The target is an HNH endonuclease from Xenorhabdus, or possibly one domain of it. Its binding site is made of loops, which a 92-residue helical minibinder meets mainly through its second helix.

Target sequence: MTVTIWNWQNEEGTSELECPCGSWKEHWKRFSEEDWPQQCAVYECNSPPEVGAHIINDDGDRIIVPMCNSCNGRGAGDFRFSLKDMRNPVSSEASDLCGQD

Starting binder: SLMIRKLREVVEEAREYIEKRLEEGSESEGYLRVIVDMVNYIIDNFSAMDGEARSALKSRAAEIKNSPDPIAERLEALLEILDILEELLRAQ

This is the structural model for those sequences.
Amino acid sequence: MTVTIWNWQNEEGTSELECPCGSWKEHWKRFSEEDWPQQCAVYECNSPPEVGAHIINDDGDRIIVPMCNSCNGRGAGDFRFSLKDMRNPVSSEASDLCGQD
Amino acid sequence: SLMIRKLREVVEEAREYIEKRLEEGSESEGYLRVIVDMVNYIIDNFSAMDGEARSALKSRAAEIKNSPDPIAERLEALLEILDILEELLRAQ
């Protein structure tokens, strides 16, 4: 799947969602085929990522990215942001596959 | 080059974001932030850009971002920066 790095928001209403992988961080690690990064995915944020955050764009793409708790705690409202990089976007909708080996 | 083509695409995408917001009357500080990110990304990745031009464009973008002007006027000013960036990229 190919998505833009521009114009994302935190996806509201996702705090109650659980991934069969054990966490959204583990979901990201499984499907991204990359190591957990040293920095939050938000452009120009230098904090270490702590969670797999649910984000959405105006096109309705819904993905998981590594994000620090500070950025993830900002409401969707007027907080729009860009991503540092996007090589292997991880769909939040692939969680049904986490229980399958 | 592949980078120059990528930067031209970012210019076009930023222009489309601005034009859509202005057409629909849906401009916001969030969209302004994203456009400034896109401008800075182009400047930071345009390695051939003259140092004076780079400094001037970054200062102007920051000035626009922090201006007390209405959001729509600030977005229109960012279109002027995008026009300059597009011309500089074509010269490559």
């Amino acid at each position: 799947m190919t998505v833009t790095i521009w114009n994302w928001q935190n996806e509201e209403g996702t705090s109650e969602l659980e991934c069969p992988c054990g966490s959204w961080k583990e979901h990201w690690k499984r499907f991204s085929e990359e190591d957990w990064p040293q920095q939050c995915a938000v452009y120009e944020c230098n904090s270490p990522p702590e969670v797999g955050a649910h984000i959405i764009n105006d096109d309705g793409d819904r993905i998981i990215v590594p994000m620090c708790n500070s950025c993830n705690g900002r409401g969707a409202g007027d907080f729009r942001f860009s991503l540092k990089d996007m090589r292997n976007p991880v769909s939040s909708e692939a969680s049904d596959l986490c229980g399958q080996d | 080059s592949l980078m120059i083509r990528k930067l031209r695409e970012v210019v076009e995408e930023a222009r489309e974001y601005i034009e859509k917001r202005l057409e629909e009357g849906s401009e916001s500080e969030g969209y302004l932030r994203v456009i400034v990110d896109m401008v800075n990304y182009i400047i930071d990745n345009f390695s051939a850009m003259d140092g004076e031009a780079r400094s001037a464009l970054k200062s102007r973008a920051a000035e626009i971002k922090n201006s007390p002007d209405p959001i729509a006027e600030r977005l229109e000013a960012l279109l002027e920066i995008l026009d300059i960036l597009e011309e500089l990229l074509r010269a490559q």

Nothing here is measured in an experiment; all structures and effects on binding are computed predictions. Each round makes one substitution in the incumbent, the best design so far.

Round 1. Binder K58, in helix 3, has no steady contact with the target. Could you help me understand how K58R affects recognition?

Result: Predicted recognition improves, and K58R joins the incumbent. The arginine forms a salt bridge with target E44, and a close approach between that glutamate and the similarly charged binder D37 disappears. Arginine's broad guanidinium group probably engages the carboxylate more steadily than lysine's amine.

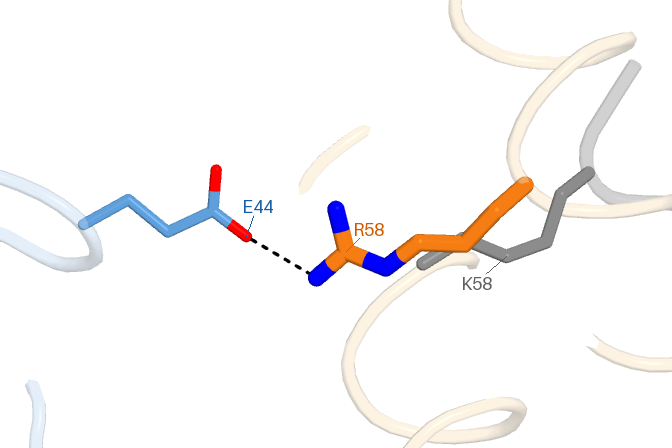
K58R beside target E44, with the old side chain in gray, the new one in orange and the target in blue. Each close-up shows one of several predicted models, with close polar atoms joined by dashes; the discussion ignores those that don't recur across predictions.

Round 2. Binder Y31, in helix 2, hydrogen-bonds to target D58 and R80 and rests against R80. What would you expect Y31R to do to binding strength?

Result: It is expected to weaken binding, so the incumbent stands. The tyrosine's hydrogen bonds vanish, although binder Y17 gains one to target N7. The arginine still lies against target R80, where the positive charges probably repel.

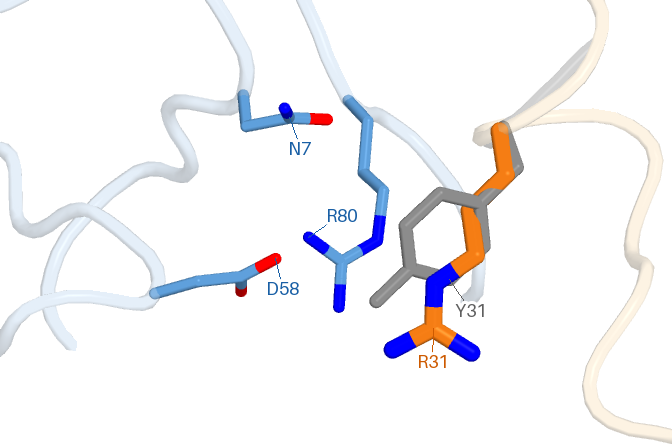
Y31R with target N7, D58 and R80.

Round 3. Binder E9, in helix 1, makes no lasting target contact. Does E9G confer improved recognition?

Result: No; predicted recognition is about the same, and the substitution is not kept. Glycine makes no steady contact either.

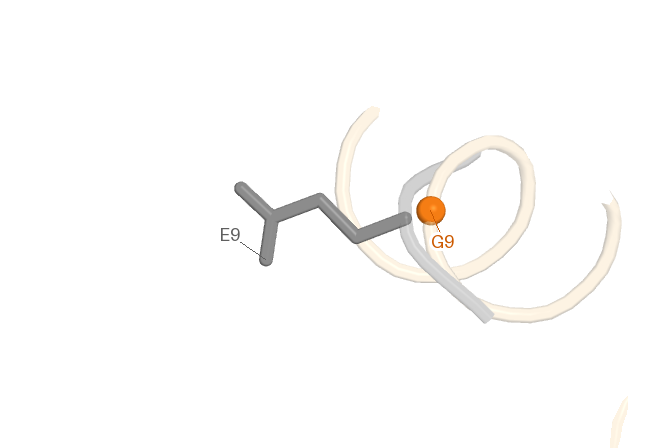
E9G, with no target residue near enough to draw.

Round 4. Binder G25 sits in a loop, without steady target contact. Should I worry that G25R might wreck binding?

Result: No, it is predicted to enhance binding, and G25R is carried forward. The arginine finds no steady partner on the target, so the contacts do not explain the gain.

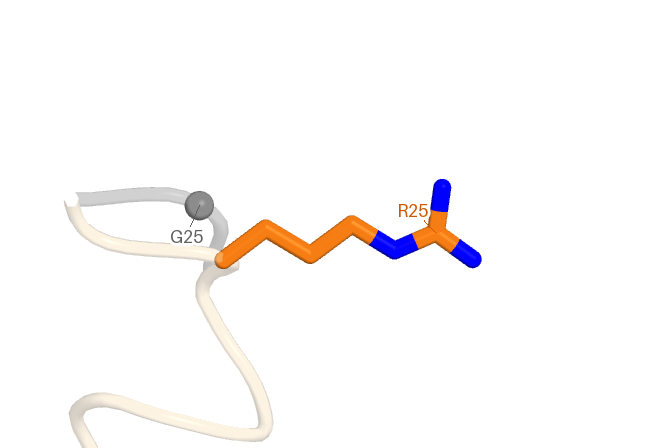
G25R, with no target residue within drawing range.

Round 5. Binder Y31 lies against target R80 and hydrogen-bonds to it and to target D58. I wonder what effect Y31Q has on recognition?

Result: Modelled recognition suffers badly, and tyrosine stays. Glutamine only grazes target R80, and binder S28 and E29 lose their hydrogen bonds to target D78. New contacts elsewhere do not compensate. Since arginine also falls short here, the aromatic ring and its hydroxyl probably offer a combination of shape and hydrogen bonding that these flexible chains lack.

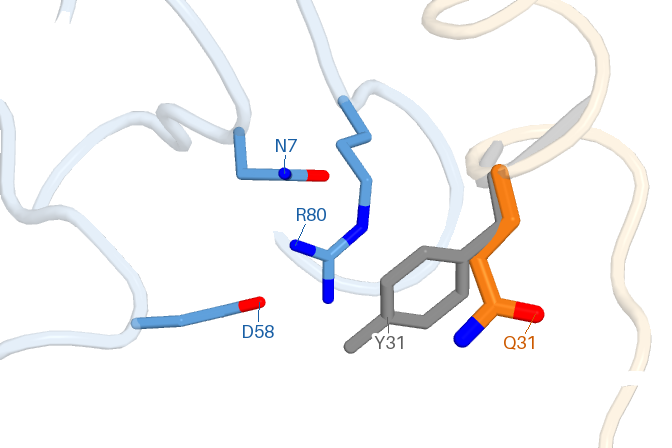
Y31Q with target N7, D58 and R80.

Round 6. Binder D37, in helix 2, touches target Y43 and S82 and hydrogen-bonds to S82. What, if anything, would D37K do to binding strength?

Result: It is predicted to weaken binding greatly and is discarded. The modelled placement is too uncertain to read contacts from. Lysine is longer, oppositely charged and unable to accept a hydrogen bond, any of which might matter.

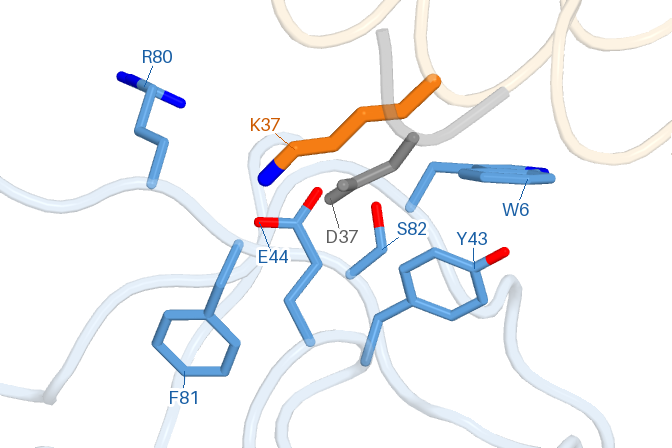
D37K among target residues including Y43, E44 and S82.

Round 7. Binder V34, in helix 2, nestles against target N7, R80 and F81. Does V34I improve recognition?

Result: No; computed recognition is essentially unaffected, and valine stays. Isoleucine touches the same residues, suggesting room for a slightly larger branched hydrophobic side chain, but no reward for it.

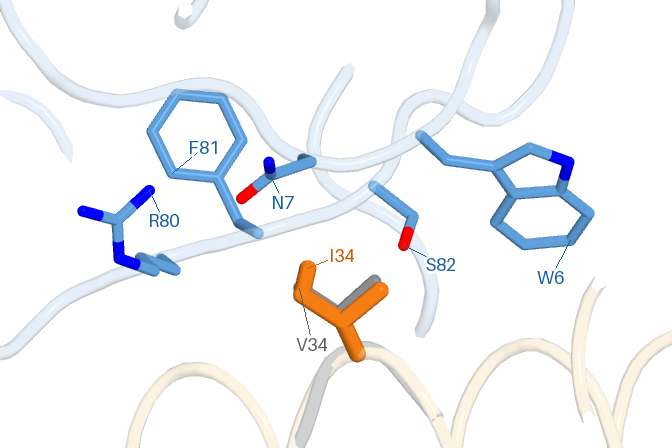
V34I with target W6, N7, R80, F81 and S82.

Round 8. Binder D37 sits against target Y43 and hydrogen-bonds to target S82. Is there reason to fear that D37I spoils binding?

Result: Yes, binding is predicted to worsen sharply, so the incumbent is unchanged. Isoleucine keeps contact with target Y43 but loses S82, and binder S28, E29 and G30 all release target D78. A nonpolar side chain cannot hydrogen-bond to the serine, which may unseat the start of the helix.

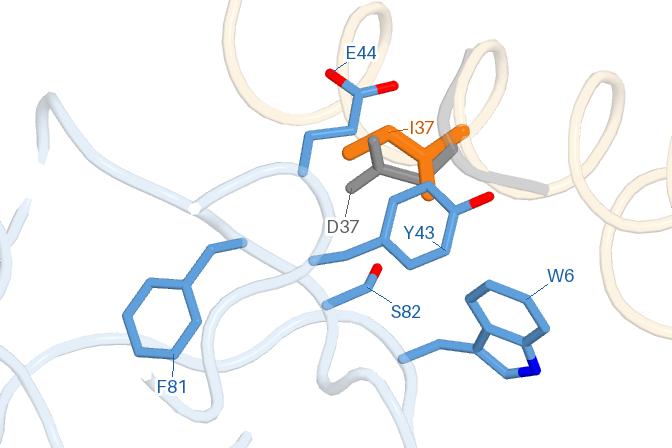
D37I with target W6, Y43, E44, F81 and S82.

Round 9. Binder Y41, in helix 2, leans on target I5 and W6. Could you explain how Y41V affects recognition?

Result: Predicted recognition suffers greatly, and tyrosine is retained. Valine touches target W6 and Y43 but not I5, while binder V34 gains contact with W6. Valine is probably too short to cover the surface that the ring does.

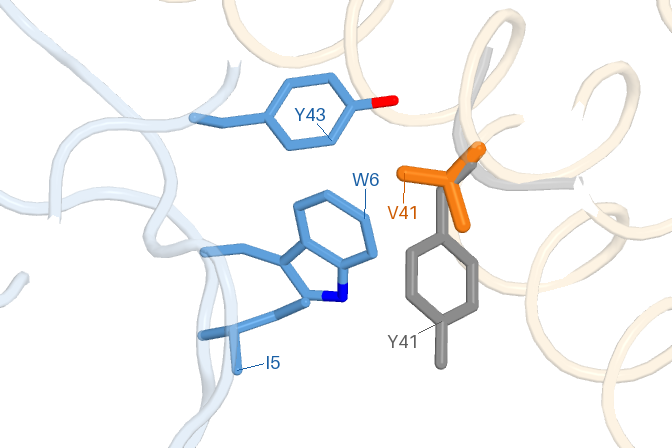
Y41V with target I5, W6 and Y43.

Round 10. Binder V34 contacts target N7, R80 and F81. What would you expect V34T to do to the strength of binding?

Result: The prediction is much weaker binding, so V34T is dropped. Threonine only brushes target W6, N7, R80 and S82. Binder Y17 gains a hydrogen bond to target N7, but those to target D78 are lost. Threonine is nearly valine's shape, so its polarity is the likely problem.

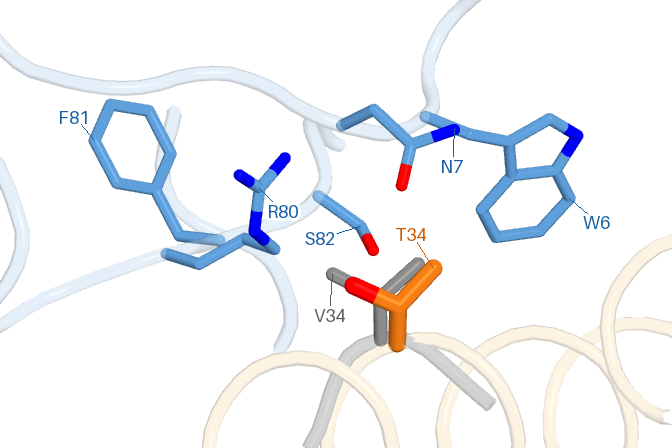
V34T with target W6, N7, R80, F81 and S82.

Round 11. Binder R33, in helix 2, hydrogen-bonds to the backbone of target R80 but lies near the positive charge of target R74. Does R33V confer better recognition?

Result: No; modelled recognition hardly changes, and arginine stays. Valine makes only glancing contact with target R80, and binder V34 loses touch with target F81. Relief from repulsion may offset the lost contacts.

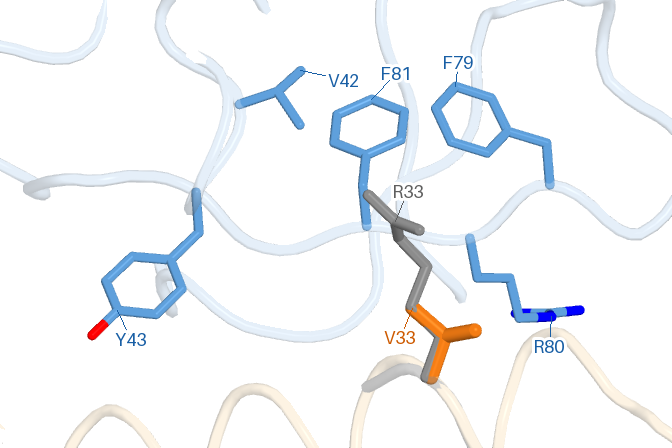
R33V with target V42, Y43, F79, R80 and F81.

Round 12. Binder E9 has no steady target contact in the incumbent, which now carries G25R as well as K58R. Should I worry that E9G might damage binding here?

Result: No, it is predicted to enhance binding, and E9G joins the incumbent. Glycine itself has no steady partner, but binder Y41 now touches and hydrogen-bonds to target D85. A small shift in the binder's seating may be responsible, though the contacts do not explain why the same substitution is neutral in round 3.

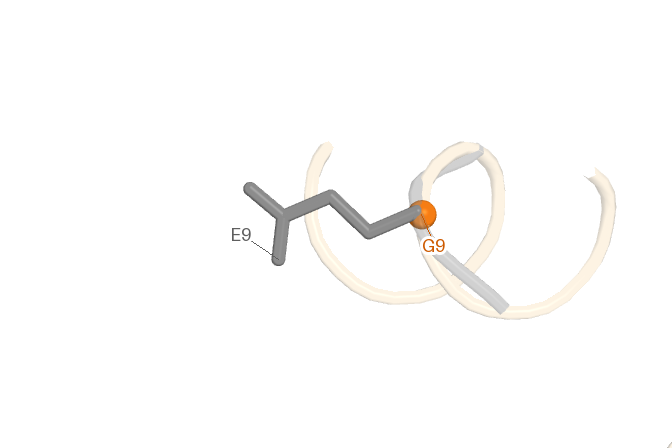
E9G, with no target residue close enough to show.

Round 13. Binder R58 forms a salt bridge with target E44. Can you help me work out the effect of R58P on recognition?

Result: Computed recognition suffers severely, and arginine is kept. The salt bridge goes, as do binder Y31's hydrogen bond to target D58 and binder V34's contact with target F81. Besides removing the charge, proline probably distorts helix 3.

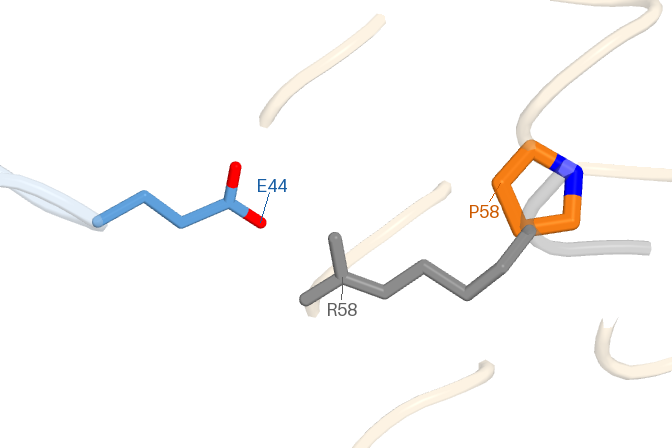
R58P beside target E44.

Round 14. Binder Y41 now touches target I5, W6, Y43 and D85 and hydrogen-bonds to D85. What should Y41F do to binding strength, if anything?

Result: It is expected to weaken binding and is not adopted. Phenylalanine holds target I5 and W6 but loses Y43 and D85. Set beside valine's larger penalty, this suggests that the ring does much of the work and the hydroxyl adds to it.

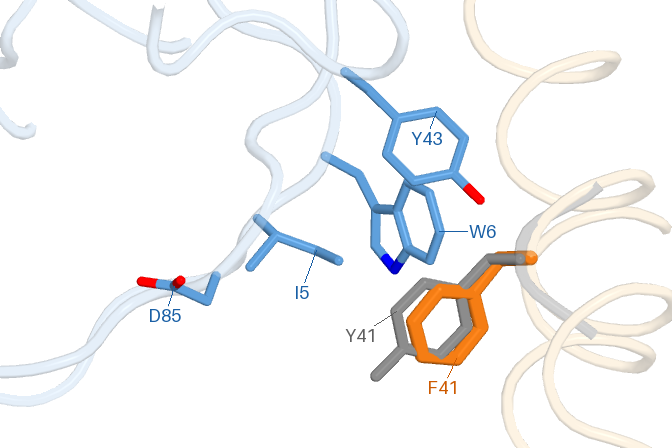
Y41F with target I5, W6, Y43 and D85.

Round 15. Binder V34 still rests against target N7, R80 and F81. Does V34A bring improved recognition?

Result: No, predicted recognition becomes far worse, and valine remains. Alanine scarcely reaches target N7, R80 and S82. Binder E29 and G30 lose their hydrogen bonds to target D78, and binder R33 loses its bond to target R80. Taken together, the variants here imply a need for both bulk and hydrophobicity.

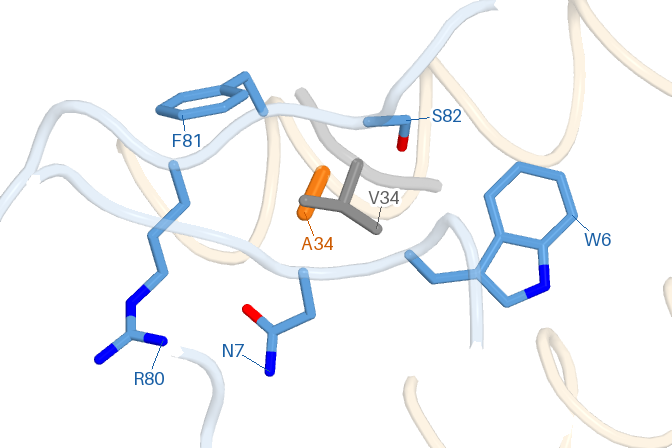
V34A with target W6, N7, R80, F81 and S82.

Round 16. Binder D37 touches target Y43 and S82, hydrogen-bonding to the serine's side chain and backbone. Should I be concerned that D37Q might harm binding?

Result: Yes, binding is predicted to worsen, so aspartate stays. Glutamine preserves those contacts and adds a hydrogen bond to the backbone of target Y43. Further contacts appear elsewhere, but binder Y31 loses its bond to target D58. Keeping hold of target S82 may be why glutamine costs less than lysine or isoleucine, while its extra length or missing charge may leave it behind aspartate.

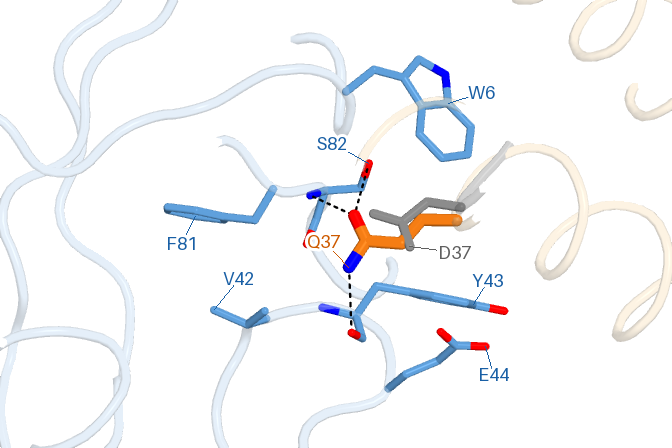
D37Q among target residues including Y43, E44 and S82.

Round 17. Binder D44, in helix 2, hydrogen-bonds to target Y43 while sitting near the negative charge of target E44. Could you tell me how D44L affects recognition?

Result: Predicted recognition suffers heavily, and the incumbent stands. Leucine merely skims target Y43. Binder R58 loses its salt bridge to target E44, and binder D37 its bond to the backbone of target S82. The aspartate probably supports a polar network worth more than the repulsion it brings.

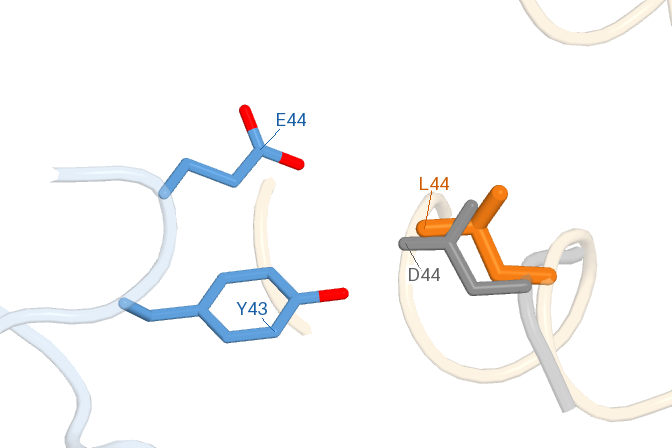
D44L with target Y43 and E44.

The best design overall carries E9G, G25R and K58R. It is predicted to bind far better than the starting design, and its interface is modelled with confidence.

Final binder: SLMIRKLRGVVEEAREYIEKRLEERSESEGYLRVIVDMVNYIIDNFSAMDGEARSALRSRAAEIKNSPDPIAERLEALLEILDILEELLRAQ

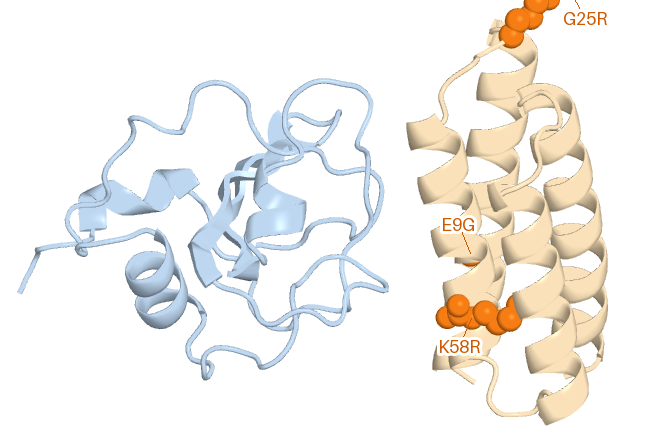
The final complex, with the target in pale blue, the binder in pale orange and the side chains that differ from the start as orange spheres.

The predictions favor a binder whose second helix carries the interface. They prefer tyrosine at binder position 31, facing target D58 and R80, and at 41, spanning target I5, W6, Y43 and D85. Binder position 34 calls for a branched hydrophobic residue, valine or isoleucine, against target N7, R80 and F81. Aspartates at binder 37 and 44 suit target S82 and Y43 respectively, and from helix 3, arginine at 58 pairs with target E44. Binder position 33 tolerates valine, while glycine at 9 and arginine at 25 are favored in this design without steady contacts of their own.

The predictions disfavor replacing either tyrosine, making binder position 34 smaller or polar, trading either aspartate for a hydrophobic residue, putting lysine or glutamine at 37, and placing proline at 58. Several of the largest predicted losses also break hydrogen bonds between binder residues 28 to 30 and target D78, so that grip appears worth preserving.